Mutating a nanobody against an Oxalobacteraceae GxxExxY protein

The surface this nanobody covers is mostly one face of a helix near the N-terminus of its target, a GxxExxY protein from Oxalobacteraceae. Leucines sit there among glutamines and an arginine, bordered by a charged stretch of a second helix and by a loop and strand near the C-terminus.

Target: MHNAVWYQLECLQIQRAVGNVYQKLGRNLAEADYQQELSAEFTKLGIPYSNFQPSVSVGKQAHKLTHSLPHFICHGVIAVKIKVLPTTQHEHVARVSNFLKTSKSRLAILANFGTQPNATIELITR

Starting nanobody: QVQLVESGGGLVQAGGSLRLSCAASGSTSSNNGMGWYRQAPGKQRELVAAISSRIPPGYADSVKGRFTLSRDNAKNTVYLQMNSLKPEDTAVYYCNVHFSDKYWGQGTQVTVSS

Predicted complex (target, then binder):
């Protein structure tokens, strides 16, 4: 049994937020556009979150670190990562899985705003 | 466009049961979530129970153990079995597909008397 089962309603709230953002913005915008709108939607829906990915980058190593980090931590335990791709790729799932192994988060949602007719999510557990 | 039809509401005595149905029609992504919300007079609409193709059923704390969500993918229908009903469950119940503010049905009234 994965701990993700015990956070089901929290994950479903996040999926609702993702769906609302997709309905408003459509697909294939920049990740920053979705991040900004998703944070507003989390606030609107009463989903507690913190921004995880810093806006400051210094050199190539800082870009590499920022790219691998989630965009949000919701409810203190759910990492949320935004992607804009035609399909969710195996290497992106693997990077999130590795993040979970070294963090306090027990699960992650990979939200892909590049798909149609809706954004898709992948639920990733440790 | 998606159309939603809620049914199964009514008047029931406390401790009783009702089964709500939500049928969705129209062009949808088959893997998006469906859920039940309720709104009592003068209150905000709240999420009661939901399910998606990726996430198992989840329930609000106020209904855990009493309400059971099920899904019939062939009929594109979600059911909410409500047991051990209490007067505080009185509300208009709405289903929602795609977890979106855009697609709401008319709702179905549930009234629980003491």
């Amino acid at each position: 049994m994965h701990n993700a089962v015990w956070y089901q309603l929290e994950c479903l709230q996040i999926q609702r937020a993702v769906g609302n953002v997709y309905q408003k913005l459509g697909r294939n915008l920049a990740e920053a556009d979705y991040q900004q709108e998703l944070s507003a939607e989390f606030t609107k829906l009463g989903i507690p979150y913190s921004n995880f990915q810093p806006s400051v980058s210094v050199g190539k190593q800082a870009h590499k670190l920022t790219h691998s980090l989630p965009h949000f931590i919701c409810h203190g335990v759910i990492a949320v990562k935004i992607k804009v791709l035609p399909t969710t790729q195996h290497e992106h799932v693997a990077r999130v899985s590795n993040f979970l192994k070294t963090s306090k988060s027990r699960l992650a949602i990979l939200a892909n705003f590049g798909t149609q007719p809706n954004a898709t999510i992948e639920l990733i557990t440790r | 466009q998606v159309q939603l039809v809620e049914s199964g509401g009514g008047l029931v005595q406390a401790g009783g049961s009702l089964r709500l149905s939500c049928a969705a029609s129209g062009s949808t992504s088959s893997n998006n979530g469906m859920g039940w919300y309720r709104q009592a007079p003068g209150k905000q609409r709240e999420l009661v129970a939901a399910i998606s193709s990726r996430i198992p059923p989840g329930y609000a704390d106020s209904v855990k153990g009493r309400f059971t969500l099920s899904r019939d993918n062939a009929k594109n229908t979600v059911y909410l079995q409500m047991n051990s009903l209490k007067p505080e469950d009185t509300a208009v119940y709405y289903c929602n597909v795609h977890f979106s503010d855009k697609y709401w049905g008319q709702g179905t009234q549930v009234t629980v008397s003491s």

All structures and binding effects here are computed, and none has been measured. Numbering is sequential along each chain and follows no antibody scheme. Each mutant is compared with the parent sequence, meaning the best design so far.

1. Asn32 to Tyr, in the binder's CDR1, is predicted to be detrimental to binding. The asparagine lies against target Asn118 and hydrogen-bonds to it, whereas the mutant cannot be placed reliably. A large ring is probably a poor substitute for a short amide beside this loop.

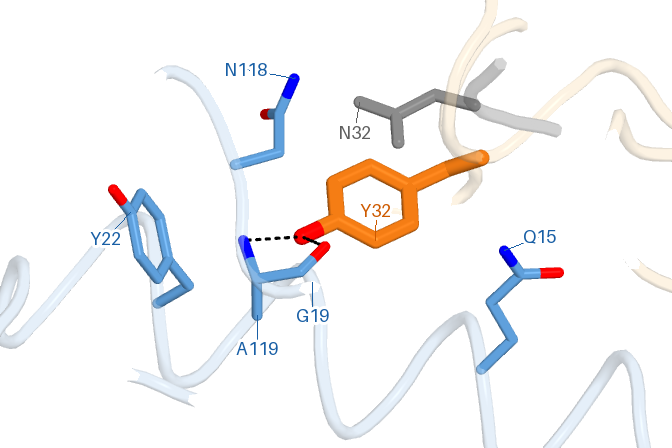
Asn32 to Tyr near target Asn118 and Ala119, with the old side chain gray, the new one orange and target residues blue. Only one of the repeated predictions is pictured each time, with dashes for its possible hydrogen bonds; the description keeps to bonds found in a majority of the models.

2. In the Tyr59 to Arg mutant, the modelled interaction is weakened. This CDR2 tyrosine only grazes target Leu9, and the arginine version has no dependable pose, so the contacts leave the loss unexplained.

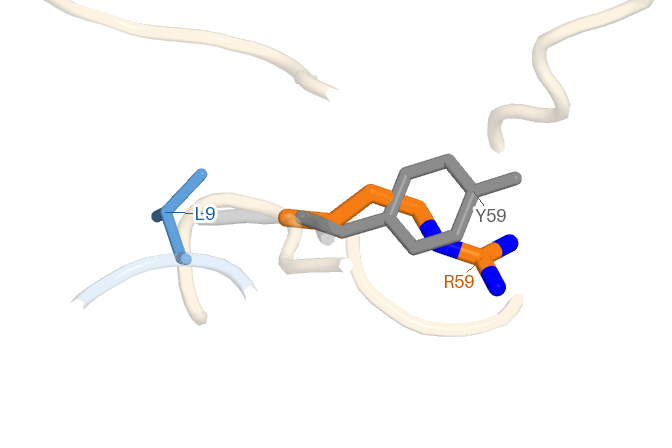
Tyr59 to Arg beside target Leu9, overlaid on the parent's pose.

3. The binder with Asp101 to Asn is predicted to underperform the parent sequence. This CDR3 aspartate forms salt bridges with target Arg16 and Lys44, although it also sits near the like-charged Glu41. Asparagine keeps the shape without the charge, and the docking becomes uncertain. The bridges seem to be worth more than any relief from repulsion.

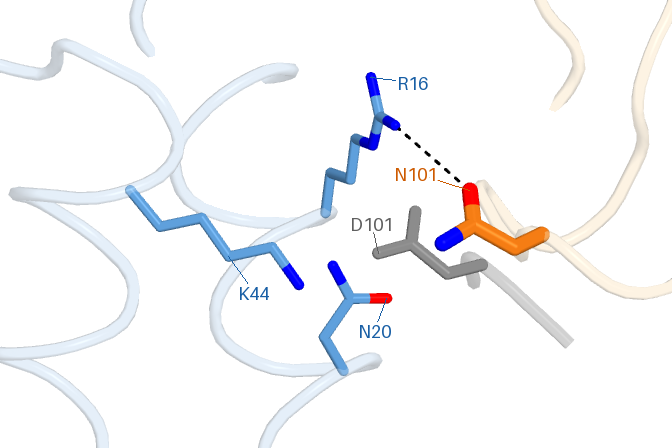
Asp101 to Asn with target Arg16, Asn20 and Lys44.

4. With Pro57 changed to Arg in CDR2, the complex is expected to form far less readily. The proline makes only glancing contact with target Gln8, and no clear binding mode emerges with arginine. Since proline restricts the backbone, its job may be to hold the neighbouring loop residues in position.

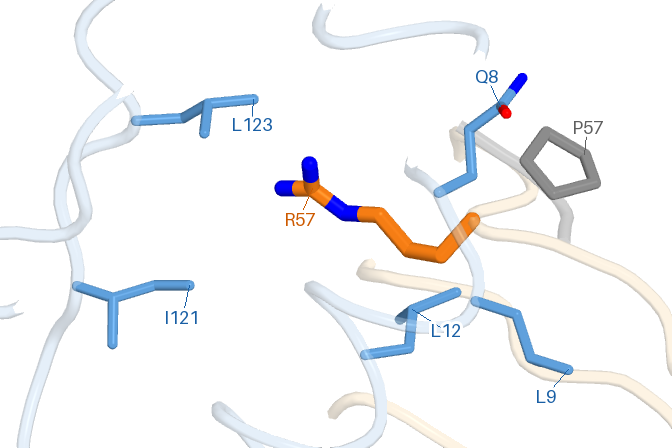
Pro57 to Arg on the parent's pose, near target Gln8, Leu9 and Leu12.

5. Carrying Asn32 to Pro, the nanobody is predicted to be a much weaker binder. The amide that bonds to target Asn118 is again removed, and again the complex is poorly defined. Proline also lacks a backbone NH and may distort CDR1, which could explain why it fares worse than tyrosine.

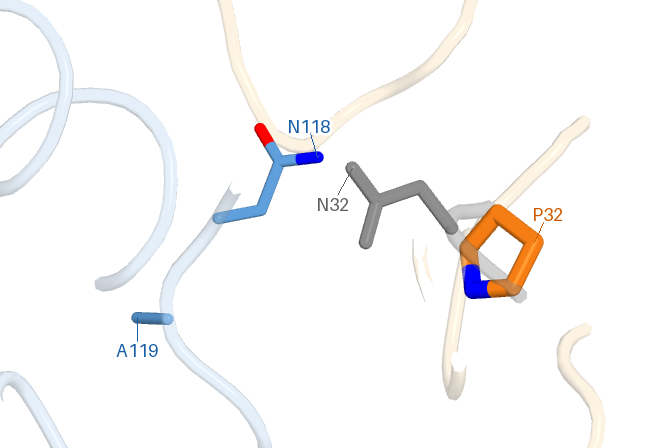
Asn32 to Pro beside target Asn118 and Ala119.

6. Asp101 to Leu makes for a far worse binder in the predictions. Leucine cannot form the salt bridges to target Arg16 and Lys44, and the mutant finds no settled position. Asparagine could at least hydrogen-bond, so a hydrocarbon plausibly suits this charged patch even less.

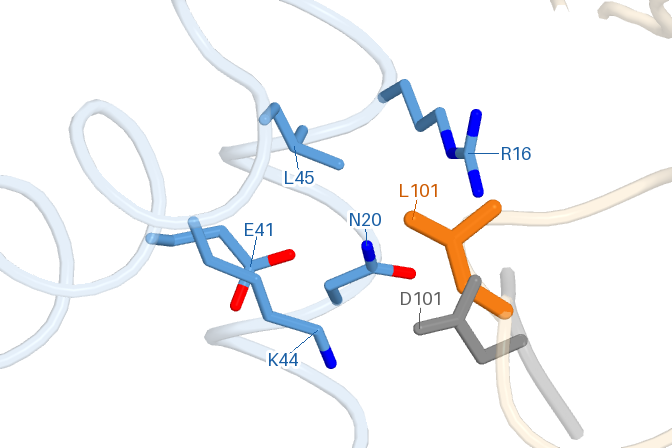
Leu replacing Asp101, superimposed on the parent's pose among target Arg16, Glu41 and Lys44.

7. Pro56 to Phe is predicted to be highly detrimental. This CDR2 proline rests against target Gln8, while the mutant's placement is doubtful. Lost loop rigidity, added bulk or both could be responsible.

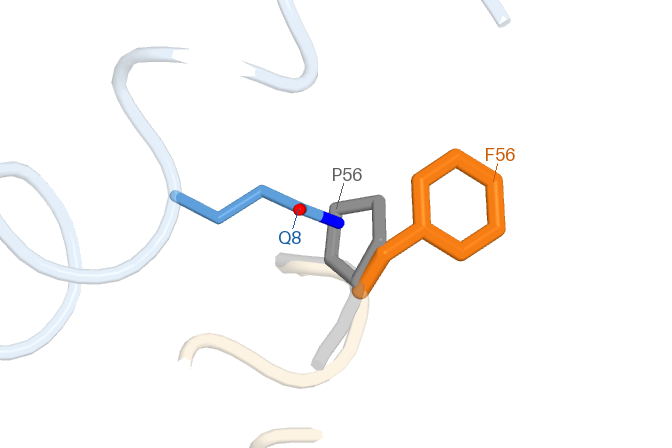
Pro56 to Phe next to target Gln8.

8. In the Ile51 to Val mutant, the computed interaction is strengthened. Both side chains merely brush target Leu12, so direct contacts do not account for the gain. Trimming one carbon may change how CDR2 sits on the nanobody's own core. Val51 becomes part of the parent sequence.

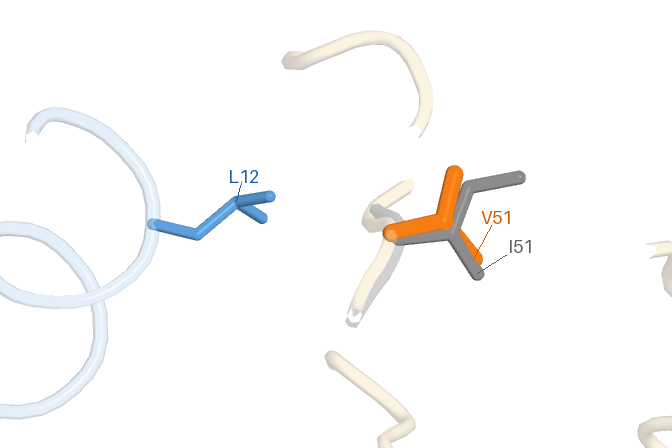
Ile51 to Val with target Leu12.

9. The binder with Phe99 to Ile is predicted to outbind the parent sequence. The CDR3 phenylalanine lies across target Leu12 and Arg16, and isoleucine contacts Gln15 and Arg16 instead. Binder Tyr37 picks up packing against target Arg16, as does binder Leu47 against target Gln13. Binder Asp101 loses its bridge to target Lys44 but gains a backbone hydrogen bond to target Asn20. The smaller side chain may let the nanobody settle more snugly along the helix, and Ile99 is carried forward.

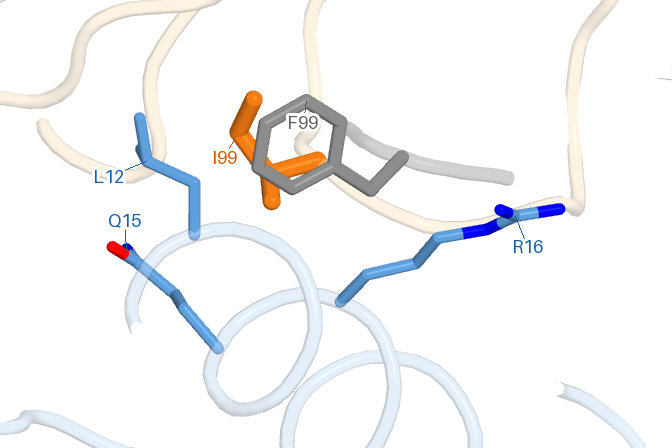
Phe99 to Ile with target Leu12, Gln15 and Arg16.

10. If Lys102 is changed to Leu, the complex is expected to form much less readily. This CDR3 lysine leans on target Gln23, and the leucine mutant gives no trustworthy pose. No salt bridge to the target is at stake, but a flexible, charged side chain may suit this polar edge better.

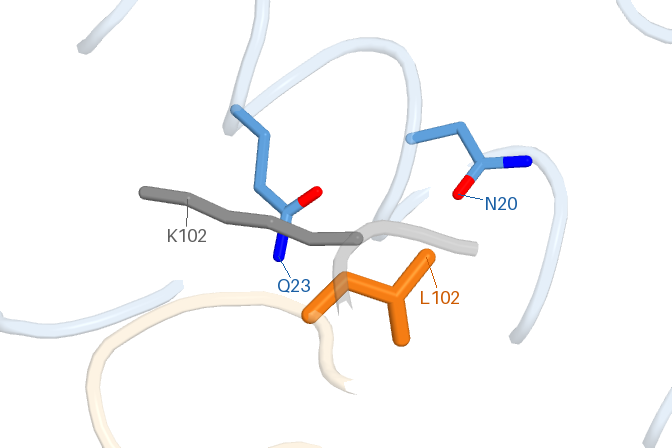
Lys102 to Leu near target Asn20 and Gln23, overlaid on the parent's pose.

11. Carrying Ile55 to Thr, the nanobody is predicted to bind far more weakly. This CDR2 isoleucine nestles among target Gln8, Cys11, Leu12, Gln15 and Ile121, between helix and strand. With threonine the docking is unresolved, probably because a smaller, polar side chain fills this partly hydrophobic groove poorly.

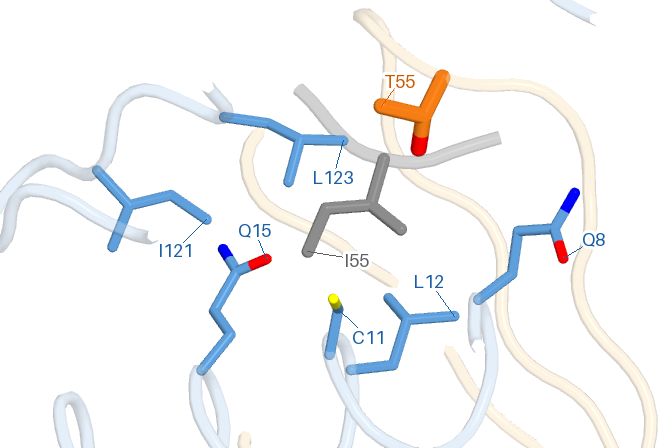
Ile55 to Thr on the parent's pose, among target Cys11, Leu12, Gln15 and Ile121.

12. Ile99 to Thr makes for essentially unchanged predicted binding. The packing against target Gln15 and Arg16 gives way to a faint contact with target Gln23. Binder Asp101 loses its backbone hydrogen bond to target Asn20, while binder Asn31 gains one to target Gln15. These shifts appear to cancel, and the parent sequence keeps Ile99.

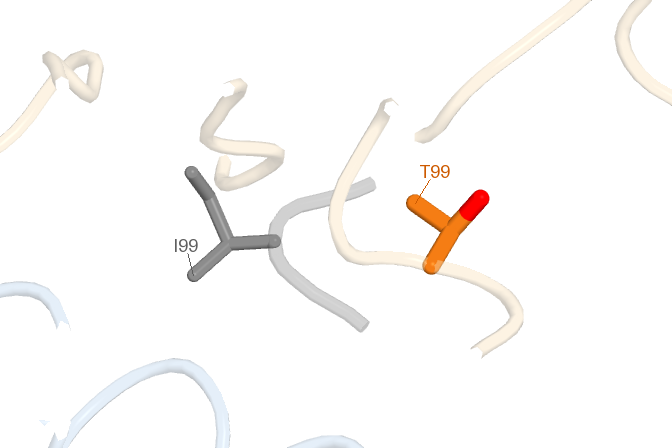
Ile99 to Thr, with the parent binder laid onto the mutant's pose.

13. Ile55 to Phe is predicted to harm binding severely. Where isoleucine fits between target Cys11, Leu12 and Ile121, phenylalanine yields no convincing complex. Together with the threonine result, this suggests that the groove selects for size and shape as well as hydrophobicity.

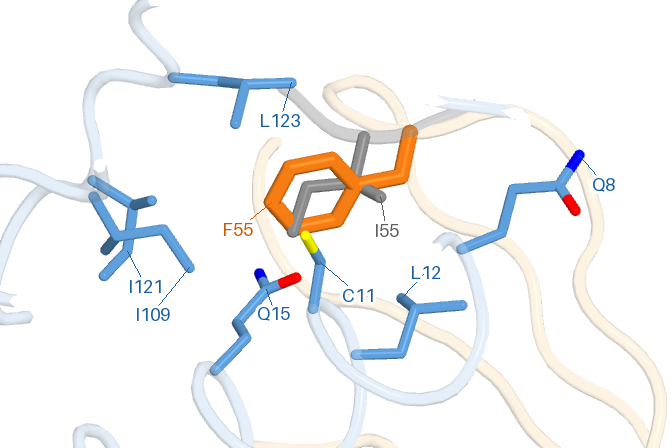
Ile55 to Phe among target Cys11, Leu12, Ile109, Ile121 and Leu123.

14. In the Gly58 to Val mutant, the modelled interaction is greatly weakened. This CDR2 glycine skims target Gln8, Leu9 and Leu12, and the mutant cannot be docked with confidence. There may be no room for a branched side chain, or the loop may need backbone angles that valine adopts poorly.

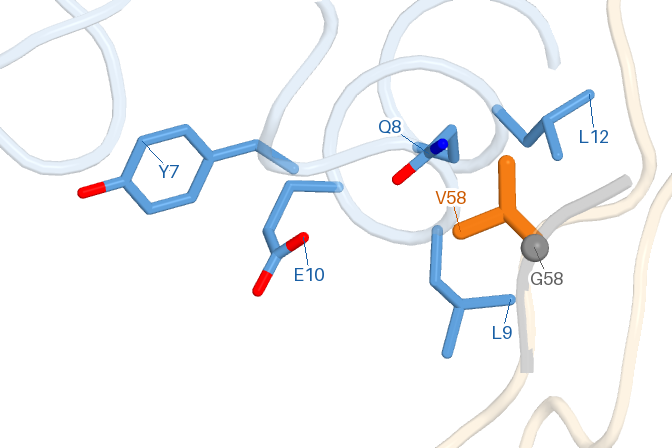
Gly58 to Val superimposed on the parent's pose, beside target Gln8, Leu9 and Leu12.

15. The binder with His98 to Ala is predicted to outbind the parent sequence. The CDR3 histidine has no consistent target contact, yet the smaller alanine meets target Leu12 and Gln15. In CDR1, Ser27 now touches target Pro117 and makes a backbone hydrogen bond to target Asn118, and binder Gly33 makes one to target Gln15. In exchange, binder Arg54 gives up its packing with target Ile121 and its salt bridge to Glu122, and binder Ile55 leaves target Leu12. Removing bulk probably lets the nanobody reseat against the helix. Ala98 is kept.

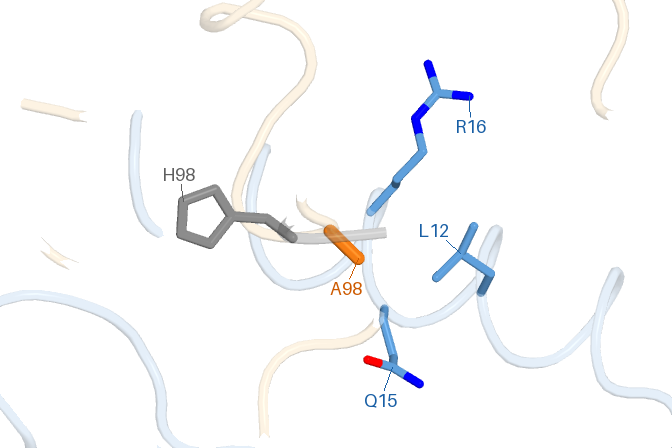
His98 to Ala with target Leu12, Gln15 and Arg16, the parent binder laid onto the mutant's pose.

16. With Ser100 changed to Lys, the complex is expected to form less readily. The CDR3 serine sits against target Gln23, whereas lysine contacts target Asn118. Binder Asn31 and Asn96 gain hydrogen bonds to target Glu122 and Arg16 respectively, and binder Ile99 reaches target Ile121. However, binder Ser27 loses its hold on target Pro117 and Asn118, and binder Ala50 comes off target Leu9. The long side chain seems to shift the interface at a net cost, so Ser100 stays.

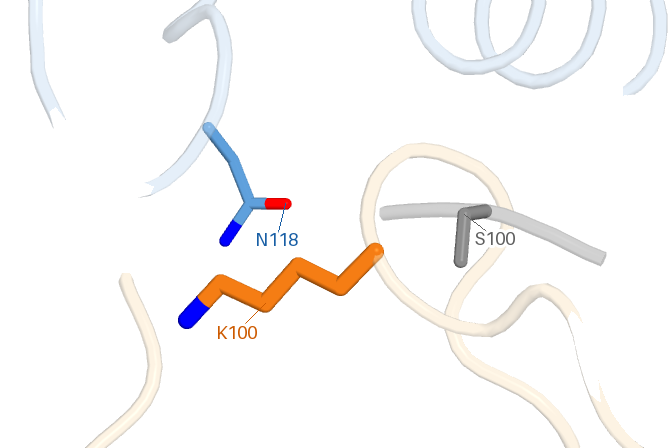
Ser100 to Lys near target Asn118, with the parent binder laid onto the mutant's pose.

The best design combines Ile51 to Val, His98 to Ala and Phe99 to Ile. It is predicted to bind far better than the starting nanobody, with a confidently modelled interface.

Final nanobody: QVQLVESGGGLVQAGGSLRLSCAASGSTSSNNGMGWYRQAPGKQRELVAAVSSRIPPGYADSVKGRFTLSRDNAKNTVYLQMNSLKPEDTAVYYCNVAISDKYWGQGTQVTVSS

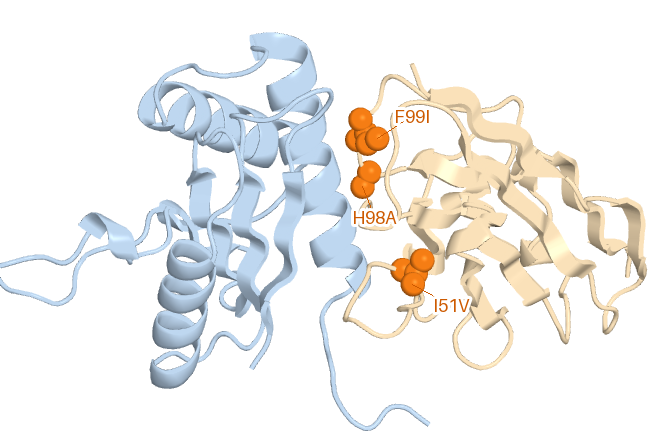
The final complex, with the target pale blue, the binder pale orange and side chains that differ from the start as orange spheres.

The predictions favor a binder that lies close along the target helix, with compact side chains in CDR3: alanine at 98, isoleucine or threonine at 99, and serine at 100. They also favor a negative charge at binder position 101, facing target Arg16. In CDR2 they prefer valine at 51 and a medium-sized aliphatic residue at 55, where isoleucine ends up against target Trp6, Gln8, Leu107 and Leu123.

Several untested binder residues also carry the modelled interface. Leu47 and Ala50 cover target Leu9 and Leu12, Tyr37 hydrogen-bonds to target Arg16, Ser52 to target Gln8 and Gln15, and Arg54 to the backbone of target Leu123.

On the binder, the predictions argue against disturbing the Pro56, Pro57 and Gly58 stretch, making position 55 polar or aromatic, and neutralizing Asp101. They likewise disfavor tyrosine or proline at 32, arginine at 59, lysine at 100 and leucine at 102. Every predicted gain here comes from a smaller nonpolar side chain, and every clear increase in bulk is predicted to cost binding.